# Redesigning a minibinder for trehalose 6-phosphate phosphatase

Target, the *Corynebacterium* enzyme: MTYASAADITSALSRVAAVQTLLVVSDFDGTLAGFSTEALNVPVNRESINALMELGTVAGTHSAILSGRHLAGLQQVAGEVGGIQLVGSHGAEGIELTDSQAALLDSLTAELDALIDGIDGAFIEHKPVHRVLHYRKVSPELHDDLVARARSLEAEGVHVTHGKCIEEFSVVDVTKGTWISQARDRYNADAVVFLGDDFTDENGMRALGPNDLGVRVGEGETLAHLRVPDLEAVEALLKELLQMRRTVLPA

Starting binder, 64 residues: MSYLEFKLRKYIISGSSDSDALEYLGRAYLRENGFDDEEYEELFSETATDTEAAEKILELVESR

Computed backbone of the complex, before any changes:
């Protein structure tokens, strides 16, 4: 996929800007902000943030930032974001576990602790809705059996993601993609615009349908409908979308 | 900051568990800076987590 022309962008925006209810969701780092060696002090594109804030003031239009950052860190780096919904931890932050899910997480933790008991080099990392089995430091001859036993803990309501020397367990089915699908339903959105720049954003792109608009920033394989080169192209796209929404749905 | 350094720092900040992404970014970034795949293997084996490995890769390049 080559970078979209101005005409391609205008054509795609004209389609989604015409709907009654529009949800605009953007990643933060690499999409609305550049990066620095200081993780909590990044060069935010203030014009892009302002466009998202203004989009949220238009009737039937909702805006969100959906980031891998923890919510507190996202709030710190984003600055003033009035009217934009901030969502941290790839969509997982702010989820309240049901009593059933909390009990399942506790049971899973006990089972994982028992599973690794007496196995040198194995440990369980605790995240709010995940448990991660780390086995990189475990003797290689034990890996296949450990993994098979860990994967047998997959059950109703427990999801397992496999990686190199890790098995990640979750008691919720939350990714950027599932967050987008839930937000579509919550807002009764007729279309979703989603912008992102990396692998975790492709999960969000996969949640989009033919009436939606996915925008990939930069290089790499993508399921997005359009590709744009940089932060300045994102800014221009958001400003054009804002202008079109104001024309169709005056504030 | 190079594109690969940027992606690797984003990987750390996001607390990613995508081990294929780490291996790709880590090897590419080390090679861009004159290190070889053996250096990646050593850093991977010395660390307990992918985030720790990513941090060590950045430190190695910065210490040069």

The site consists mostly of loops. The binder's first helix lies against target F35, A39 and R69 and reaches an acidic cluster, target D27, D197 and D198. Later segments meet target K127, R136 and K164.

Nothing was assayed: all structures and effects on binding are computed. Each set of binder changes is made to the working design, the best so far, and compared with it.

## Design 1: F6D/T47A

How does predicted affinity respond to F6D/T47A?

Result: It holds about steady. Aspartate 6 still touches target F35 but loses G30. Alanine 47 keeps the backbone hydrogen bond to target R136 and gives up threonine's additional bond. Binder K10 gains a salt bridge to target D201, perhaps offsetting the losses. The starting binder remains the working design.

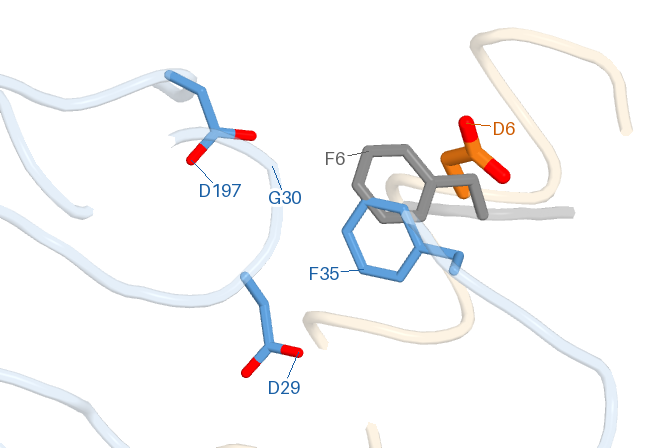
F6D near target F35 and D197, with the old side chain gray, the new one orange and target residues blue. Throughout, dashed lines are the polar contacts of just the one model drawn; the text counts only contacts that most of the models share.

## Design 2: I13R/S14Y

What would you expect from I13R/S14Y?

Result: Expect weaker binding, with no reliable pose. Binder I13 rested against target A39 and R69, and S14 against G68. A positive charge beside R69 or a bulky ring beside G68 could be responsible. Neither change is kept.

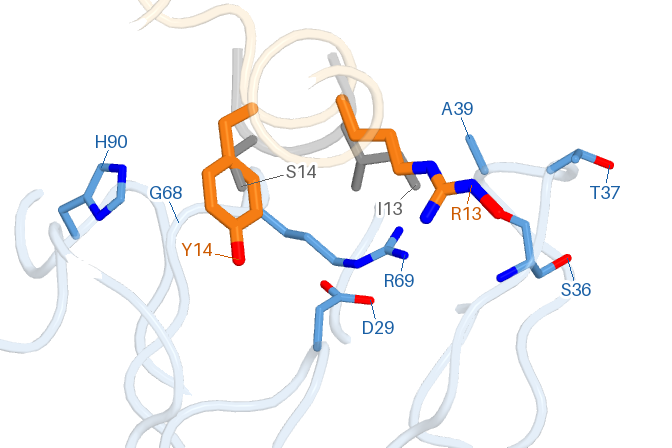
I13R/S14Y near target A39, G68 and R69.

## Design 3: K7I/E46P

Does K7I/E46P cost us any binding?

Result: Yes, the predicted loss is large, and the binder cannot be placed with confidence. Isoleucine cannot form K7's salt bridge to target D197. Proline may distort the third helix, where binder E46 bonded through its backbone to target K137. Both are dropped.

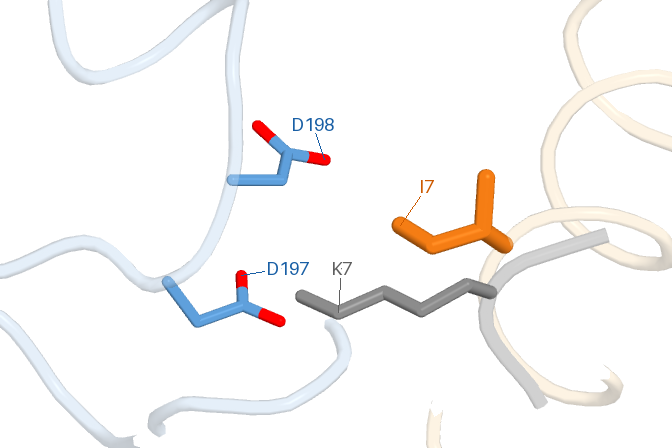
K7I, laid onto the earlier pose, beside target D197 and D198.

## Design 4: I13W/F44Y

Does I13W/F44Y make the binder less effective?

Result: No, it is predicted to be more effective. Tryptophan keeps isoleucine's contacts with target A39 and R69 and extends to D29, S36 and V42, suggesting room for a broad ring. Tyrosine preserves the packing against target R136 and K164 and adds a hydrogen bond to R136. Either could supply the gain, and this becomes the working design.

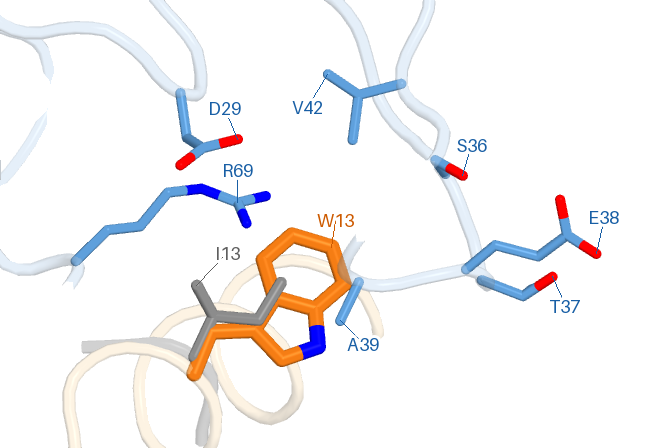
I13W among target D29, S36, A39, V42 and R69.

## Design 5: S19E/E46R

What happens to predicted affinity with S19E/E46R?

Result: It falls sharply. Binder S19 hydrogen-bonded to the backbone of target K164. Glutamate finds no lasting contact despite that lysine's opposite charge, perhaps because it is too long. Position 46 only grazes target K137, before and after. We keep design 4.

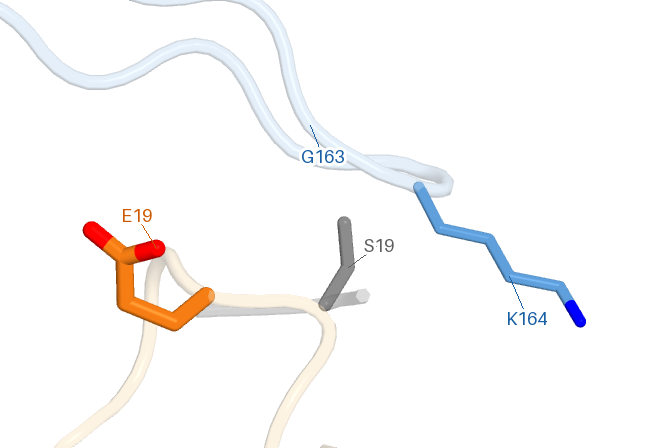
S19E beside target G163 and K164.

## Design 6: F6H/G15F

What should we expect from F6H/G15F?

Result: Expect stronger binding. Histidine keeps a ring against target D29 and F35 and adds a hydrogen bond to D197, which phenylalanine's side chain cannot offer. In the binder's loop, F15 retains glycine's backbone bond to target K127 and adds packing against H70. Both changes join the working design, their separate shares unknown.

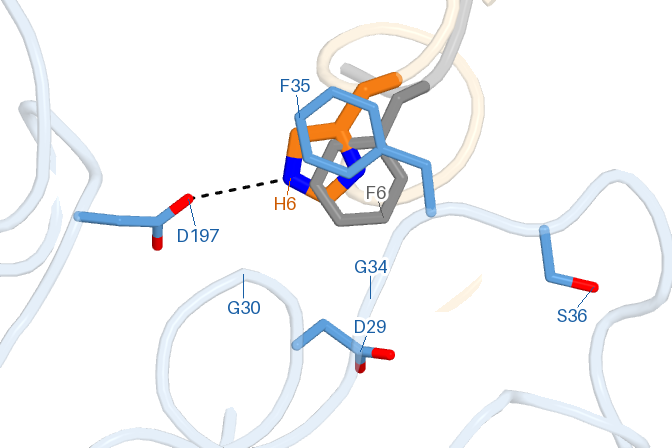
F6H near target D29, F35 and D197.

## Design 7: K7L/E46Q

Is there a binding cost to K7L/E46Q?

Result: No, the model predicts a gain. Leucine gives up salt bridges to target D197 and D198 but still rests against D198, while binder Y3 gains a hydrogen bond to D197's backbone. Position 46 still only brushes target K137. The contacts do not fully explain the gain. Since K7 appears dispensable, proline looks the likelier problem in design 3, though isoleucine is not cleared. This is the new working design.

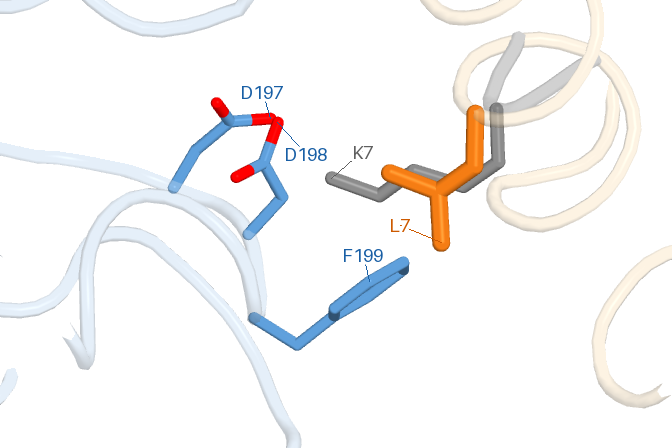
L7 from K7L beside target D197, D198 and F199.

## Design 8: E5S/S14Q

Does E5S/S14Q leave the binder less effective?

Result: Yes, much less in the prediction. Position 5 loses only a faint contact with target T37. Glutamine 14 keeps target G68, reaches R69 and hydrogen-bonds to H90, but binder W13 loses target D29. The longer side chain may disturb its neighbour. We keep design 7.

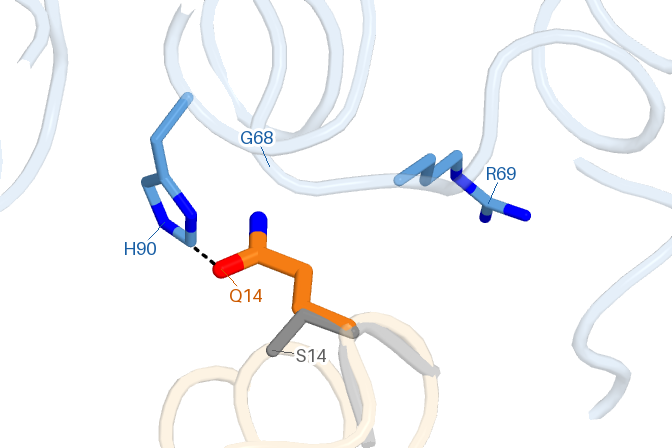
S14Q near target G68, R69 and H90.

## Design 9: H6Y/W13D

How does H6Y/W13D affect predicted affinity?

Result: It drops steeply, and no dependable pose emerges. Tyrosine enlarges the ring beside target F35 and D197. Aspartate replaces tryptophan's broad surface with a small negative group near target D29 and E38, plausibly losing packing and adding repulsion. Both are discarded.

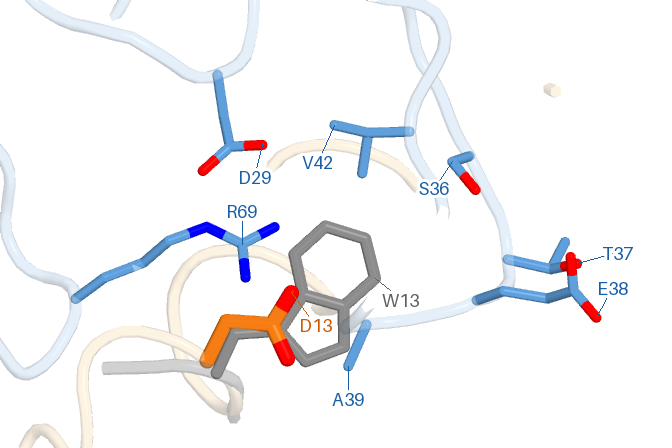
W13D, laid onto the earlier pose, near target D29, E38 and R69.

## Design 10: Y3F/S17M

What would you expect if we applied Y3F/S17M?

Result: Expect much weaker binding. Both changes remove hydroxyls. Binder position 3 trades hydrogen bonds to target R216 and the D197 backbone for packing against F35. Position 17 loses its bonds to target K127 and E168, with no stable replacement. These polar partners probably need polar side chains. The working design stands.

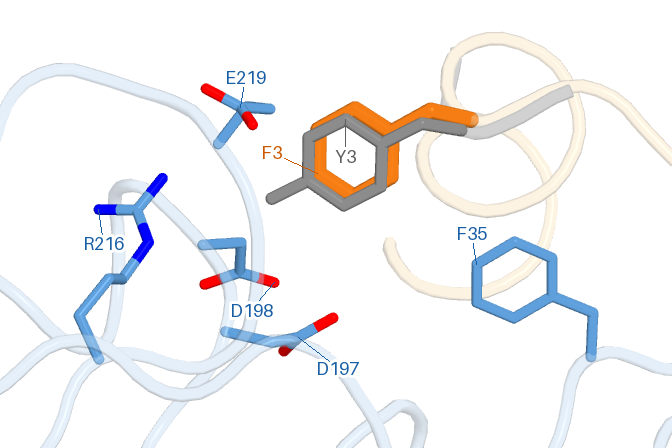
Y3F near target F35, D197 and R216.

## Design 11: W13D/Y44W

Does W13D/Y44W cost us binding?

Result: Yes, a great deal is predicted to be lost, and the binder shifts. Aspartate 13 holds none of tryptophan's contacts steadily. Tryptophan 44 stays against target R136 and K164 and reaches C165, but lacks tyrosine's extra hydrogen bond. W13D, shared with design 9, is the stronger suspect. Neither is kept.

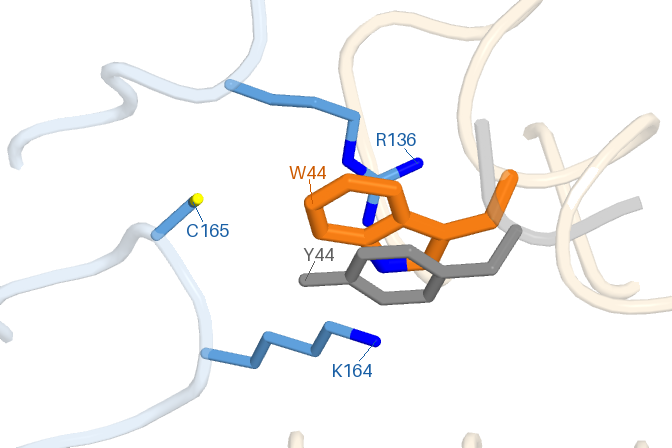
Y44W near target R136, K164 and C165.

## Design 12: L7F/R9P

Is the binder less effective with L7F/R9P?

Result: Yes, it is modelled as far less effective, in a different pose. Binder position 7 moves from target D198 to T37, while position 9 loses its packing and hydrogen bond with T37. Proline lacks a backbone NH and may disrupt the first helix. We stay with design 7.

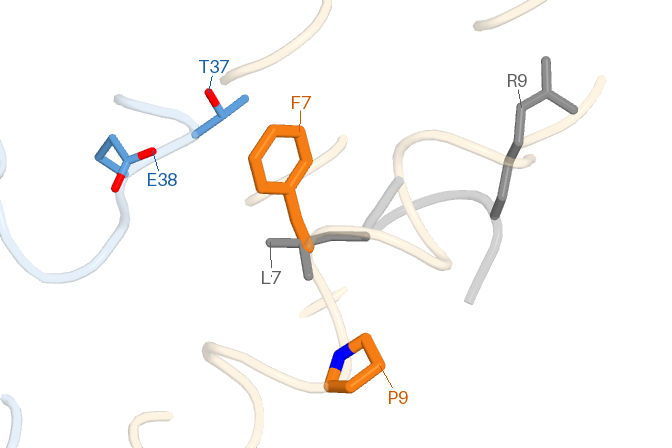
L7F/R9P near target T37 and E38, with the old binder laid onto the new pose.

## Design 13: Y3N/S19E

What does Y3N/S19E do to predicted affinity?

Result: It falls a long way, and the pose is uncertain. Asparagine may be too short to reach Y3's partners, target D197 and R216. Glutamate again replaces the serine that bonded to target K164's backbone, as in design 5. Both are dropped.

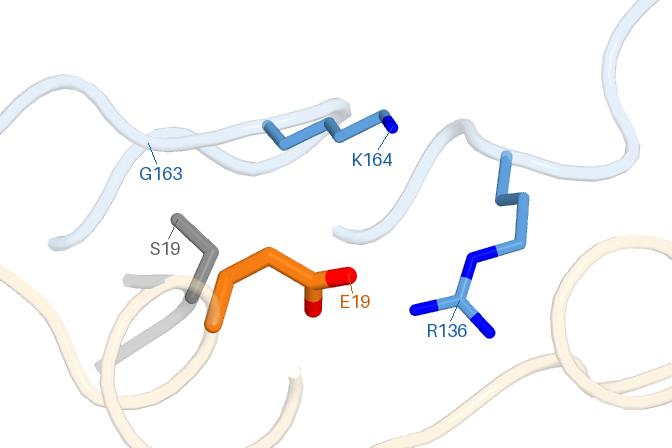
S19E, laid onto the earlier pose, near target R136, G163 and K164.

## Design 14: M1V/H6R

What do you expect of M1V/H6R?

Result: Expect weaker binding. The shorter valine loses methionine's packing along target F35, S36 and T37. Arginine 6 touches target F35 but loses D29 and the hydrogen bond to D197, forming no salt bridge despite its charge. The working design is unchanged.

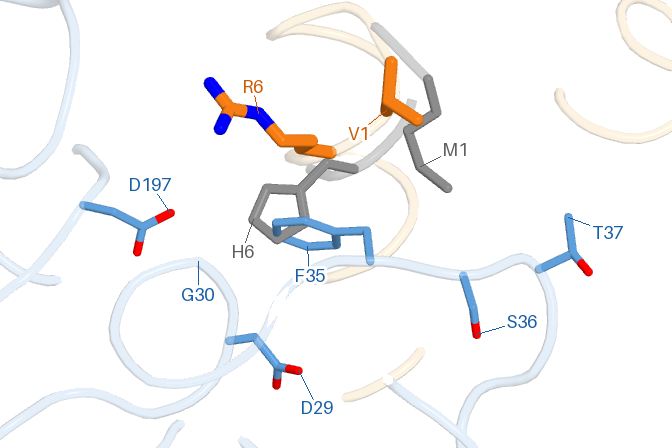
M1V/H6R near target F35, T37 and D197.

## Design 15: H6Y/W13Y

Do we lose binding with H6Y/W13Y?

Result: Yes, the computed loss is large. Tyrosine 6 keeps target F35 and the bond to D197, and adds a bond to D29's backbone. Tyrosine 13 bonds to target S36's backbone but packs only against A39 and R69. The new hydrogen bonds may not repay the lost coverage. Neither is kept.

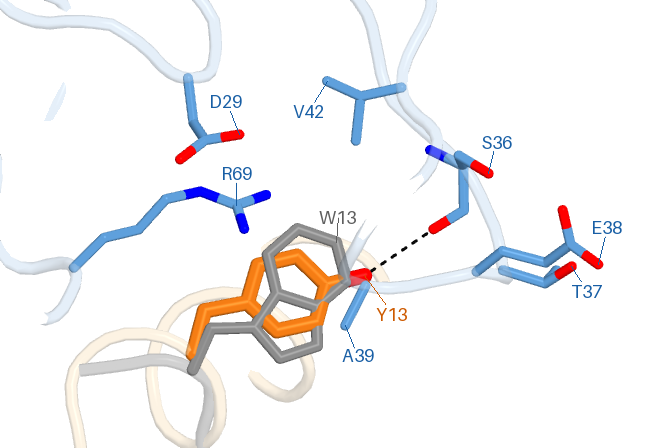
W13Y near target S36, A39, V42 and R69.

## Design 16: S2F/A48D

Does S2F/A48D reduce the binder's effectiveness?

Result: Yes, greatly, according to the model. Phenylalanine 2 turns a glancing contact with target F35 into packing, but binder M1 loses target F35, S36 and T37, possibly displaced by the ring. Aspartate 48 stays against target F123 and adds a salt bridge to K137, though charge may sit poorly beside that ring. Both are discarded.

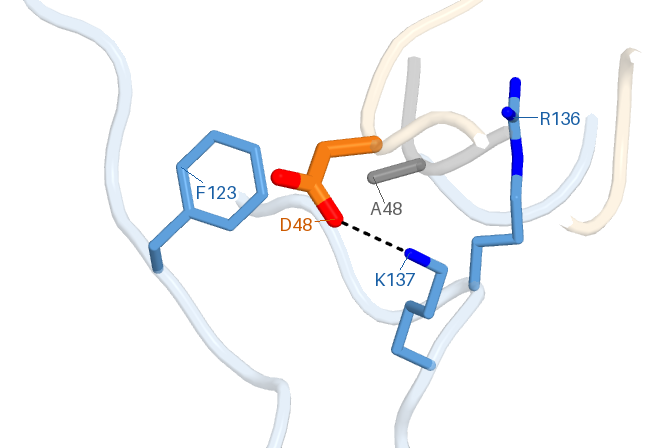
A48D near target F123, R136 and K137.

## Design 17: H6Y/Y44F

How does predicted affinity change with H6Y/Y44F?

Result: It falls sharply. Phenylalanine 44 keeps its packing but loses tyrosine's extra bond to target R136. Tyrosine 6 again bonds to target D197 and the D29 backbone, while binder W13 loses target D29, S36 and V42. Every design containing H6Y fares badly, suggesting crowding, although it never appears alone. Neither change is kept.

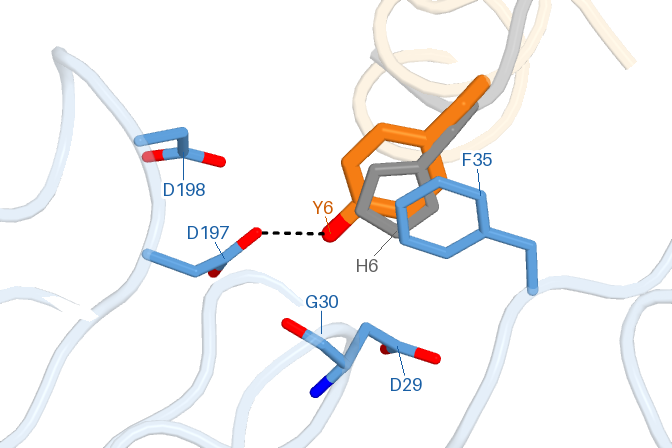
H6Y near target D29, F35 and D197.

## The final design

Design 7 is the best overall, carrying F6H/K7L/I13W/G15F/F44Y/E46Q. It is predicted to bind far better than the starting binder, with a confidently modelled interface.

Final sequence: MSYLEHLLRKYIWSFSSDSDALEYLGRAYLRENGFDDEEYEELYSQTATDTEAAEKILELVESR

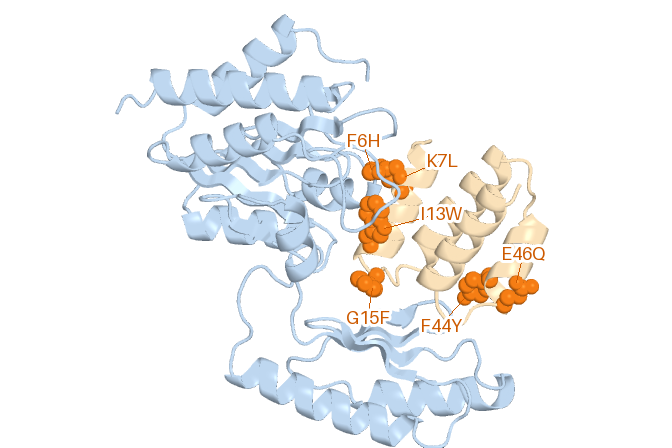
The final complex, with the target pale blue, the binder pale orange and the changed side chains as orange spheres.

## What this target wants

Because changes came in pairs, individual preferences are inferences. Along the binder's first helix, the predictions favor broad tryptophan at 13 beside target A39, V42 and R69, compact polar histidine at 6 beside target F35 and D197, and leucine at 7. Binder K10, never changed, supplies positive charge to target D27, D197 and D198. Binder M1 and R9 lie along target T37.

The predictions also favor hydroxyls: binder Y3 for target D197 and R216, S17 for K127 and E168, S19 for K164, and Y44 for R136. Binder F15 offers a ring to target H70, small A48 meets target F123, and binder D50 pairs with target R136.

They argue against proline within helices, tyrosine at binder position 6, smaller or charged residues at 13, and larger ones at 14 or 19. An added hydrogen bond or salt bridge often accompanies weaker predicted binding, so check what the neighbouring residues lose.